Client: The target is a bacterial SCP2 domain-containing protein: MTPDVIDTLITELGKSFKKGVFSAQATFYFQMGSHGATATVDGESSAFERGKTVESPDCTCQTSEEMFRKIWFEGYRPGLLDFIGGKIKTNNPLMLQQFLQAFGK

The starting nanobody is: QVQLQESGGGTVQPGGSLKLSCSAAPEYISSIFFMGWFRQAPGQEREFVAGIIWDSGKTYYADSVKGRFTISRDNAMNAVYLQMNSVKAEDTAVYYCAALLKENRYNPGFEKLYWGQGTQVTVSS

Here is the predicted structure of the unmutated complex.
């Protein structure tokens, strides 16, 4: 068994989503090394799809697969240095933090 | 931009000490949120070394330099200093001063940094 990062993430999303963190629909595109995934969330639900399935996501995030695994599976909380050091690239750091909050991270 | 001027680079023996300086032009005295140092060894990507949040004085260090390097600031001179002690061969690199302005404190990113020209530090026995 060697589930890829996307398959594992989809499993975790179904377990962790906190209702009410988002008040309206928001879309996210995550690029994790060679993998890409789109998340769509609102106040009640979340959905996660492989690849870029939304033309203009509200938030984009680019990390290495290893950085993403650290955040989601190892309890690493990203900080200022991850952004200014280039390990996490995003057009909306505040929305990214809200996404993490919605999934208990 | 922000004009950053670095100084203090040179050759130092393993175990020795060296102090790097970087200043921003005076018109940016009130605009700086973060100032610090990155380094780039041949064949490597530029990596974070040490930095300081201007208003709070909070410091950050890469694990590889923690306990050996000390960052400090001079608010009046709009400057930061990197005291490098117990230097090792792996510290050999071009050291770049970097600054992030207050306008980007809520939207930080590597591409938002302003850079100095770099100063060479060579650790040789």
């Amino acid at each position: 068994m060697t589930p890829d990062v996307i398959d594992t993430l989809i499993t975790e999303l179904g377990k962790s989503f906190k209702k009410g963190v988002f008040s309206a629909q928001a879309t996210f595109y995550f690029q994790m090394g060679s993998h890409g995934a789109t998340a769509t969330v609102d106040g009640e639900s979340s959905a996660f799809e492989r690849g870029k399935t939304v033309e203009s996501p509200d938030c984009t995030c680019q990390t290495s697969e290893e950085m993403f695994r650290k955040i989601w599976f190892e309890g690493y909380r990203p900080g200022l240095l991850d952004f200014i050091g280039g390990k996490i690239k995003t057009n909306n750091p505040l929305m990214l933090q809200q996404f993490l909050q919605a999934f208990g991270k | 931009q922000v004009q950053l001027q670095e100084s203090g680079g040179g050759t130092v023996q393993p175990g020795g000490s060296l102090k790097l300086s970087c200043s921003a032009a005076p018109e940016y005295i009130s605009s700086i949120f973060f100032m610090g140092w990155f380094r780039q060894a041949p064949g490597q990507e530029r990596e974070f070394v040490a930095g300081i949040i201007w208003d709070s004085g909070k410091t950050y260090y890469a694990d590889s330099v923690k306990g050996r390097f000390t960052i400090s600031r001079d608010n009046a001179m709009n400057a930061v200093y990197l005291q490098m002690n117990s230097v090792k061969a792996e510290d050999t690199a071009v050291y770049y001063c970097a600054a992030l302005l207050k306008e980007n404190r809520y939207n930080p990113g590597f591409e938002k940094l302003y850079w100095g020209q770099g100063t060479q530090v060579t650790v040789s026995s």

Where do they meet?

Consultant: Mainly along the target's L80 to G86, a largely helical, hydrophobic stretch. Numbering each chain sequentially, the binder's CDR1 residues F33 and F34 lie against target L80 and I84. Its framework F38 meets G85, while framework F48 and CDR2 Y60 cover L81. In CDR3, N107 touches target P93, P108 rests on L80 and F83, and L113 on I84. Binder F110 lies across I84, G85 and G86 and forms a backbone-to-backbone hydrogen bond with F83.

All structures and binding outcomes here are computed, not measured. Each variant is built on the incumbent, the best design so far, and its swaps carry forward only if it wins.

Client: What do the binder swaps N107→Y, F110→Y and E111→Y do?

Consultant: The variant is predicted to bind more weakly. N107 touches target P93, F110 holds the F83 backbone, and E111 has no stable partner. With the tyrosines in place there is no reliable pose, so the loss can't be traced to any one.

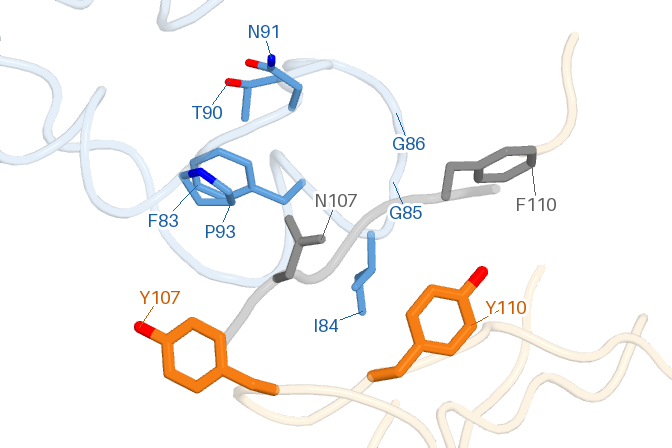
F110→Y and N107→Y overlaid on the earlier pose near target F83, I84 and P93, with old side chains gray, new ones orange and target residues blue. Only one of the repeated predictions is pictured each time, with dashes for its possible hydrogen bonds; some don't hold up in repeat predictions, and the text doesn't count them.

Client: And L100→I, G109→S and F110→Y?

Consultant: This one is predicted to bind more tightly and becomes the incumbent. I100 settles against target I84, which leucine only grazed. S109 reaches P93, whereas glycine merely brushed F83 and I84. Y110 keeps phenylalanine's contacts and adds K89, whose long chain and polar tip plausibly suit a tyrosine.

Elsewhere, binder I53 gains L80, and N107 meets L94 and hydrogen-bonds to its backbone, while P108 leaves F83 and L113 slips from I84. The swaps arrive together, so none takes sole credit.

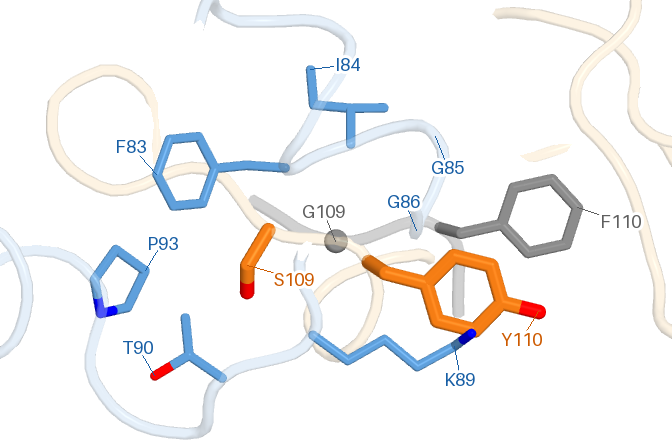
F110→Y and G109→S beside target F83, I84, K89 and P93.

Client: What about Y60→I with N107→L?

Consultant: The pair is predicted to bind far more weakly, with no dependable placement. Y60 covers target L81, and N107 bonds to the L94 backbone. Leucine's side chain cannot make that bond and isoleucine lacks the ring's reach, so either could contribute.

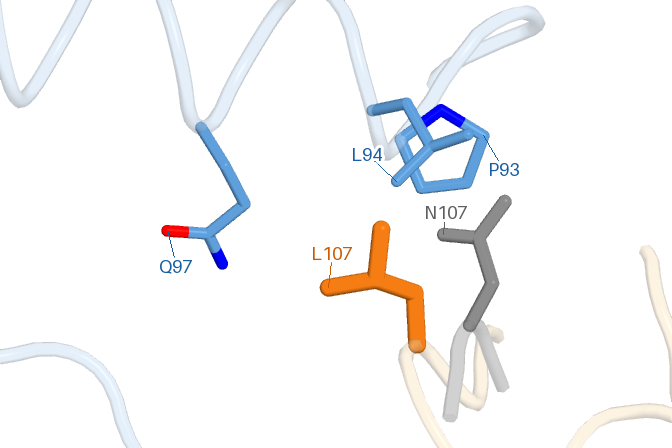
N107→L near target P93, L94 and Q97.

Client: How do F34→Y and Y110→L fare?

Consultant: Much weaker binding is predicted, and the pose is uncertain. Both binder rings sit against target I84. A hydroxyl at 34 may be awkward beside that greasy residue, and leucine at 110 may cover less of the glycine surface.

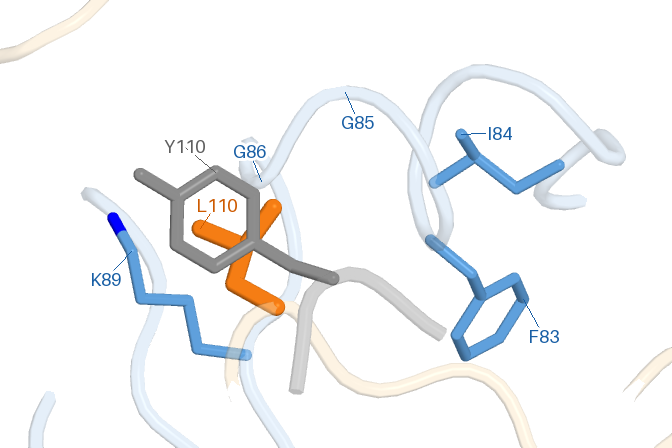
Y110→L on the earlier pose, by target I84, G85, G86 and K89.

Client: Take F34→N, Y106→W and S109→Q.

Consultant: They are predicted to bind far more weakly. Binder F34 rests on target I84, S109 on P93, and Y106 just skims L94. Polar asparagine is a poor match for isoleucine and the other swaps add bulk, but without a trustworthy pose these are guesses.

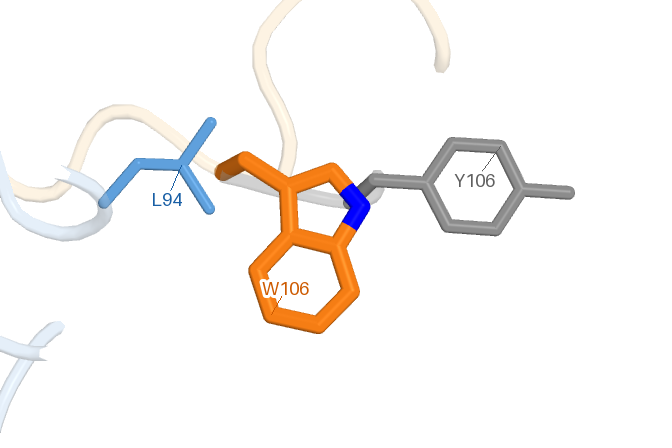
Y106→W on the earlier pose, beside target L94.

Client: What happens with Y110→F and E111→L?

Consultant: Predicted binding is far weaker, and no clear arrangement emerges. Y110 reaches target K89, while E111 only brushes T90 and N91. Both swaps strip polar groups near that polar loop, which may matter, although phenylalanine served at 110 in the starting design.

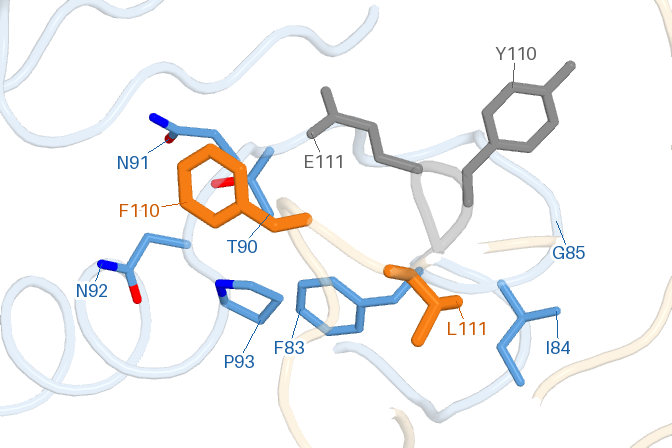
Y110→F and E111→L on the earlier pose, near target F83, T90 and N91.

Client: And P108→L with Y110→L?

Consultant: That variant is predicted to bind more weakly, and its position is unresolved. Binder P108 nestles against target L80 and I84. Leucine keeps the hydrophobicity but not proline's rigidity, which may help position the backbone bond at 110. The lost ring there is another suspect.

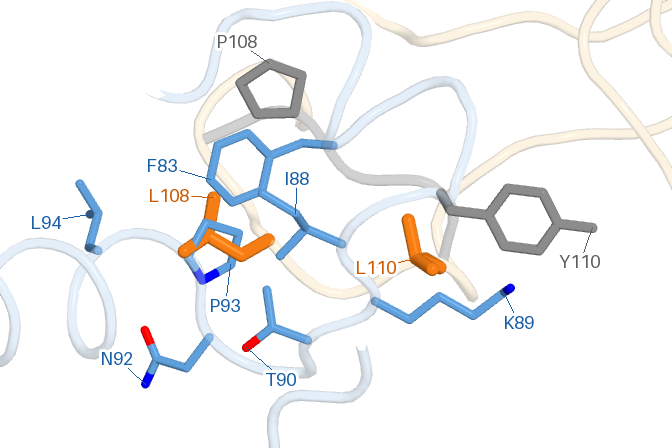
P108→L and Y110→L on the earlier pose, near target F83, K89 and P93.

Client: What does L113→V do alone?

Consultant: It is predicted to bind far more weakly, leaving no credible pose. L113 makes only glancing contact with target I84, so the contacts don't explain this. Perhaps leucine supports the shape of CDR3 in a way that shorter, branched valine cannot.

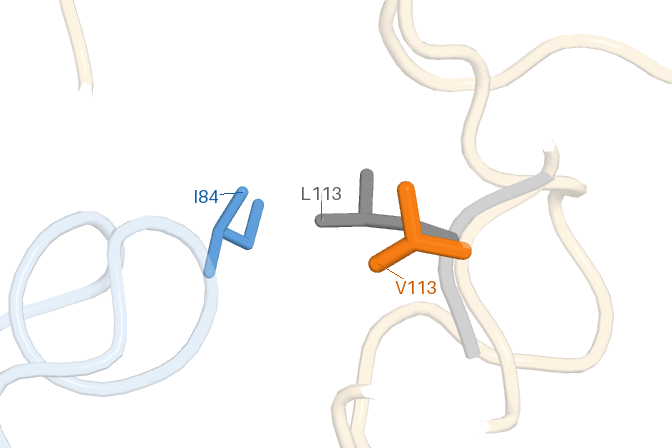
L113→V on the earlier pose, beside target I84.

Client: Consider Y60→N, N107→D and L113→S.

Consultant: The prediction is much weaker binding, with no settled complex. The swaps remove the ring over target L81, put a charge by hydrophobic P93 and L94, and shorten residue 113 near I84. Each looks unfavorable, but their effects can't be separated.

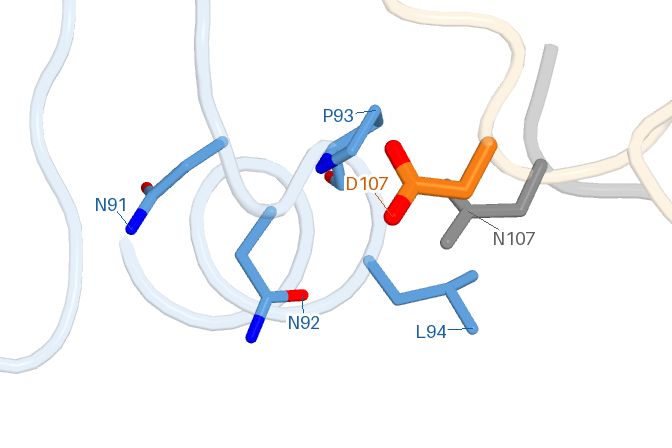
N107→D on the earlier pose, near target N91, P93 and L94.

Client: How about S109→L and Y110→W?

Consultant: Together they are predicted to bind far more weakly. S109 fits against target P93, and Y110 lies along I84, G85, G86 and K89. Enlarging both may crowd the loop, though the new pose is too doubtful to show it.

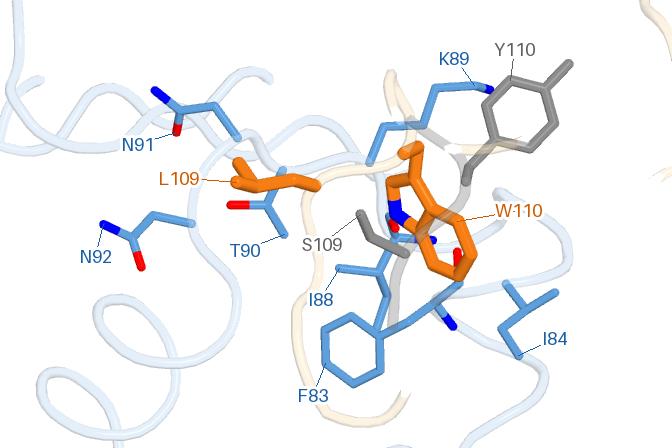
S109→L and Y110→W on the earlier pose, near target F83, I84 and K89.

Client: And F34→W with Y110→M?

Consultant: Binding is predicted to be far weaker, with no firm docking. Both original rings touch target I84. Tryptophan may be too broad at 34, while flexible methionine offers no flat face to G85 and G86.

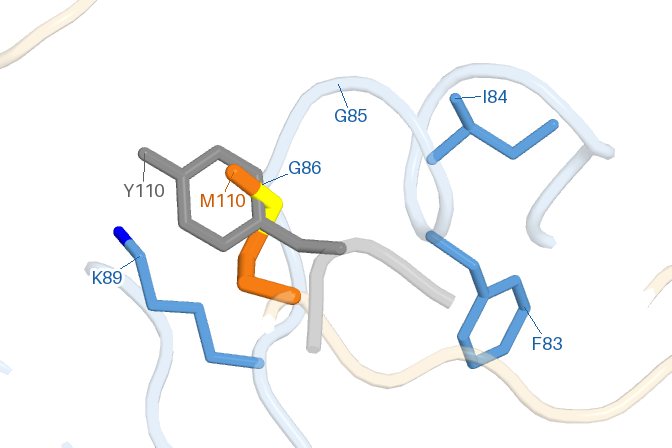
Y110→M on the earlier pose, by target I84, G85, G86 and K89.

Client: What comes of I53→V, S109→A and E111→A?

Consultant: This variant is predicted to bind much more weakly and cannot be placed reliably. Valine shortens the side chain meeting target L80. The alanines remove a hydroxyl beside P93 and a carboxylate near T90 and N91. Small losses may add up.

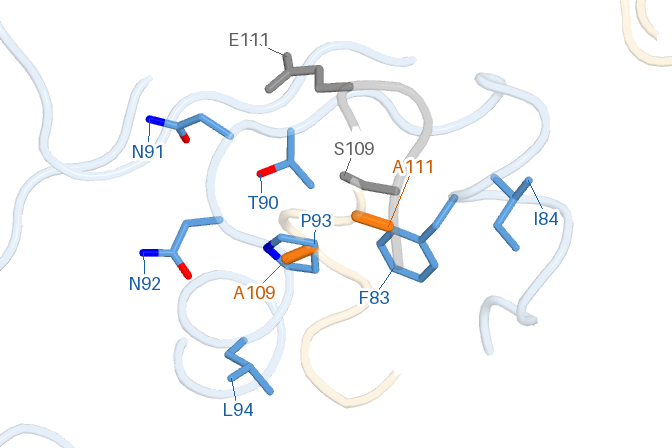
S109→A and E111→A on the earlier pose, near target T90, N91 and P93.

Client: Suppose we take F34→L and S109→L.

Consultant: Far weaker binding is predicted, without a convincing pose. Leucines replace the ring on target I84 and the serine on P93. Both partners are hydrophobic, so shape may matter more here than greasiness alone.

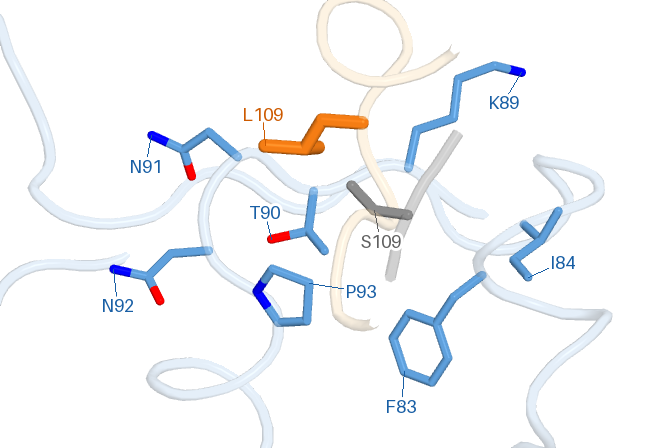
S109→L on the earlier pose, near target F83, T90 and P93.

Client: What of I53→V, P108→V and Y110→S?

Consultant: They are predicted to bind far more weakly, and the new contacts are unclear. Binder I53 and P108 both meet target L80, and Y110 reaches from F83 to K89. Serine can still make a backbone bond, but probably leaves that surface uncovered.

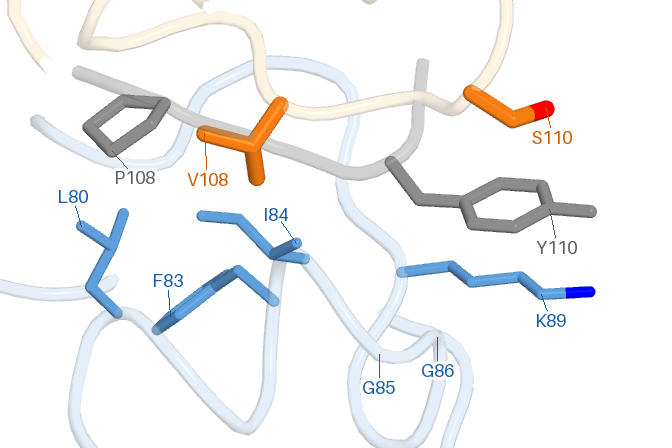
P108→V and Y110→S near target L80, F83, I84 and K89.

Client: And Y60→A, N107→Y and E111→T?

Consultant: The predicted binding is much weaker, with no secure pose. Alanine removes the ring covering target L81, tyrosine replaces the asparagine bonded to L94, and threonine shortens the side chain near T90. No single swap can be blamed.

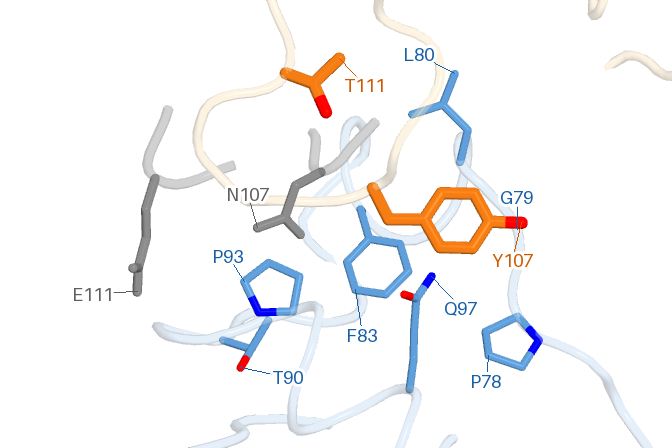
N107→Y and E111→T with target L80, F83, T90 and P93.

Client: How does N107→Y do with K112→Y?

Consultant: The pair is predicted to bind more tightly, making it the incumbent. Y107 gives up asparagine's P93 contact and hydrogen bond, but lies against target L94 and Q97. Y112 covers P93, where lysine had no lasting contact, and binder E111 gains a hydrogen bond to the T90 backbone. Rings pack well on proline and leucine, which may outweigh the lost bond, though neither swap is isolated.

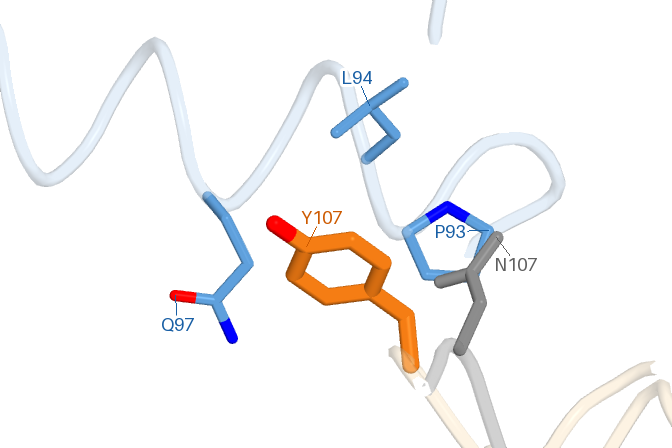
N107→Y beside target P93, L94 and Q97.

Client: What about F34→W, S109→G and E111→S?

Consultant: This is predicted to bind far more weakly, and the pose becomes unreliable. F34 meets target I84, S109 now touches F83, and E111 lies along K89 and T90. Tryptophan may crowd, glycine may loosen the loop, and serine probably falls short of T90.

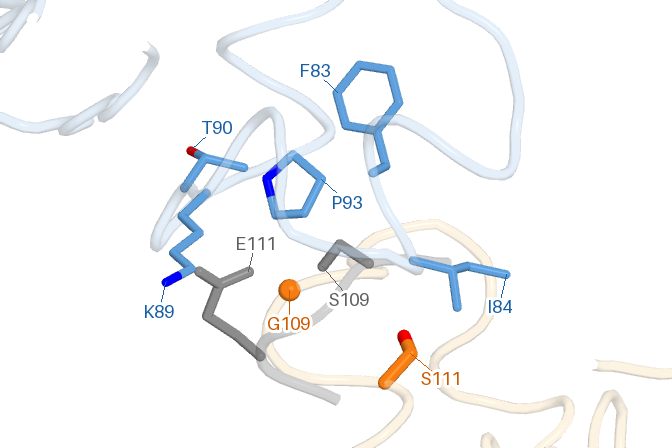
S109→G and E111→S on the earlier pose, near target F83, K89 and T90.

Client: And Y110→F with E111→A?

Consultant: Much weaker binding is predicted, with no well-defined complex. Both original residues touch target K89, and E111 bonds to the T90 backbone. Losing the hydroxyl and most of the glutamate side chain may leave that loop poorly held.

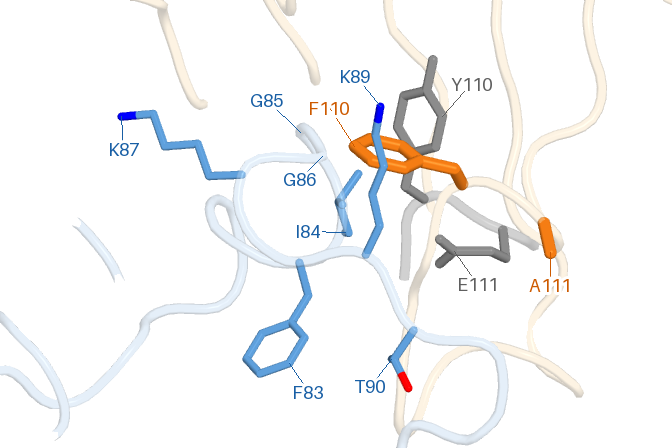
Y110→F and E111→A on the earlier pose, near target F83, K89 and T90.

Client: What does E111→Y do alone?

Consultant: It is predicted to bind more tightly and takes over as incumbent. Tyrosine loses glutamate's hydrogen bond but still lies against target K89 and T90, plausibly offering them a broader surface. Binder S109 now bonds to the T90 backbone, Y107 gains P93 and F33 regains L80, while Y110 lets go of I84.

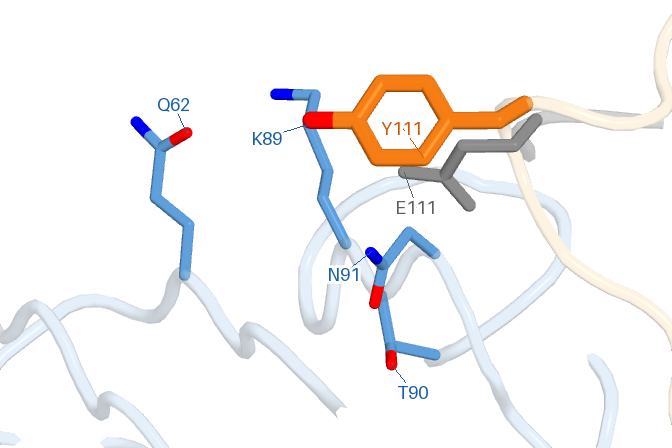
E111→Y beside target Q62, K89, T90 and N91.

Client: Which design is best overall?

Consultant: That last variant, which has a confident modelled interface and is predicted to bind far more tightly than the start. It carries L100→I, N107→Y, G109→S, F110→Y, E111→Y and K112→Y. These include every swap of the losing first variant, so their value seems to depend on their neighbors.

Its sequence is: QVQLQESGGGTVQPGGSLKLSCSAAPEYISSIFFMGWFRQAPGQEREFVAGIIWDSGKTYYADSVKGRFTISRDNAMNAVYLQMNSVKAEDTAVYYCAAILKENRYYPSYYYLYWGQGTQVTVSS

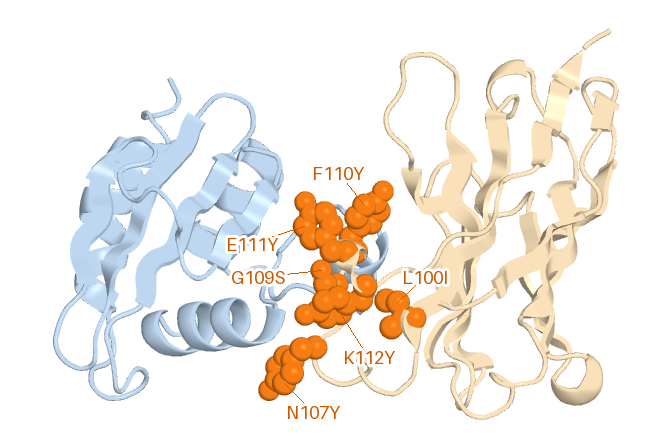
The final complex, with the target pale blue, the binder pale orange and the changed side chains as orange spheres.

Client: So what does this target want from a binder?

Consultant: The predictions favor hydrophobic cover for target L80, L81, I84 and G85, supplied by binder F33, F34, F38, F48, I53, Y60, I100 and P108. They favor a ring at 110, lying over the glycines while its backbone bonds to F83, and a small serine at 109 that bonds to T90. Tyrosines at 107, 111 and 112 extend the interface over K89, T90, P93, L94 and Q97.

They disfavor shortening L113 to valine, even though it contributes little direct contact. Less certainly, since these swaps come only in combinations, they argue against replacing F34, Y60 or P108, adding bulk at 109, losing the ring at 110, or putting a small side chain at 111.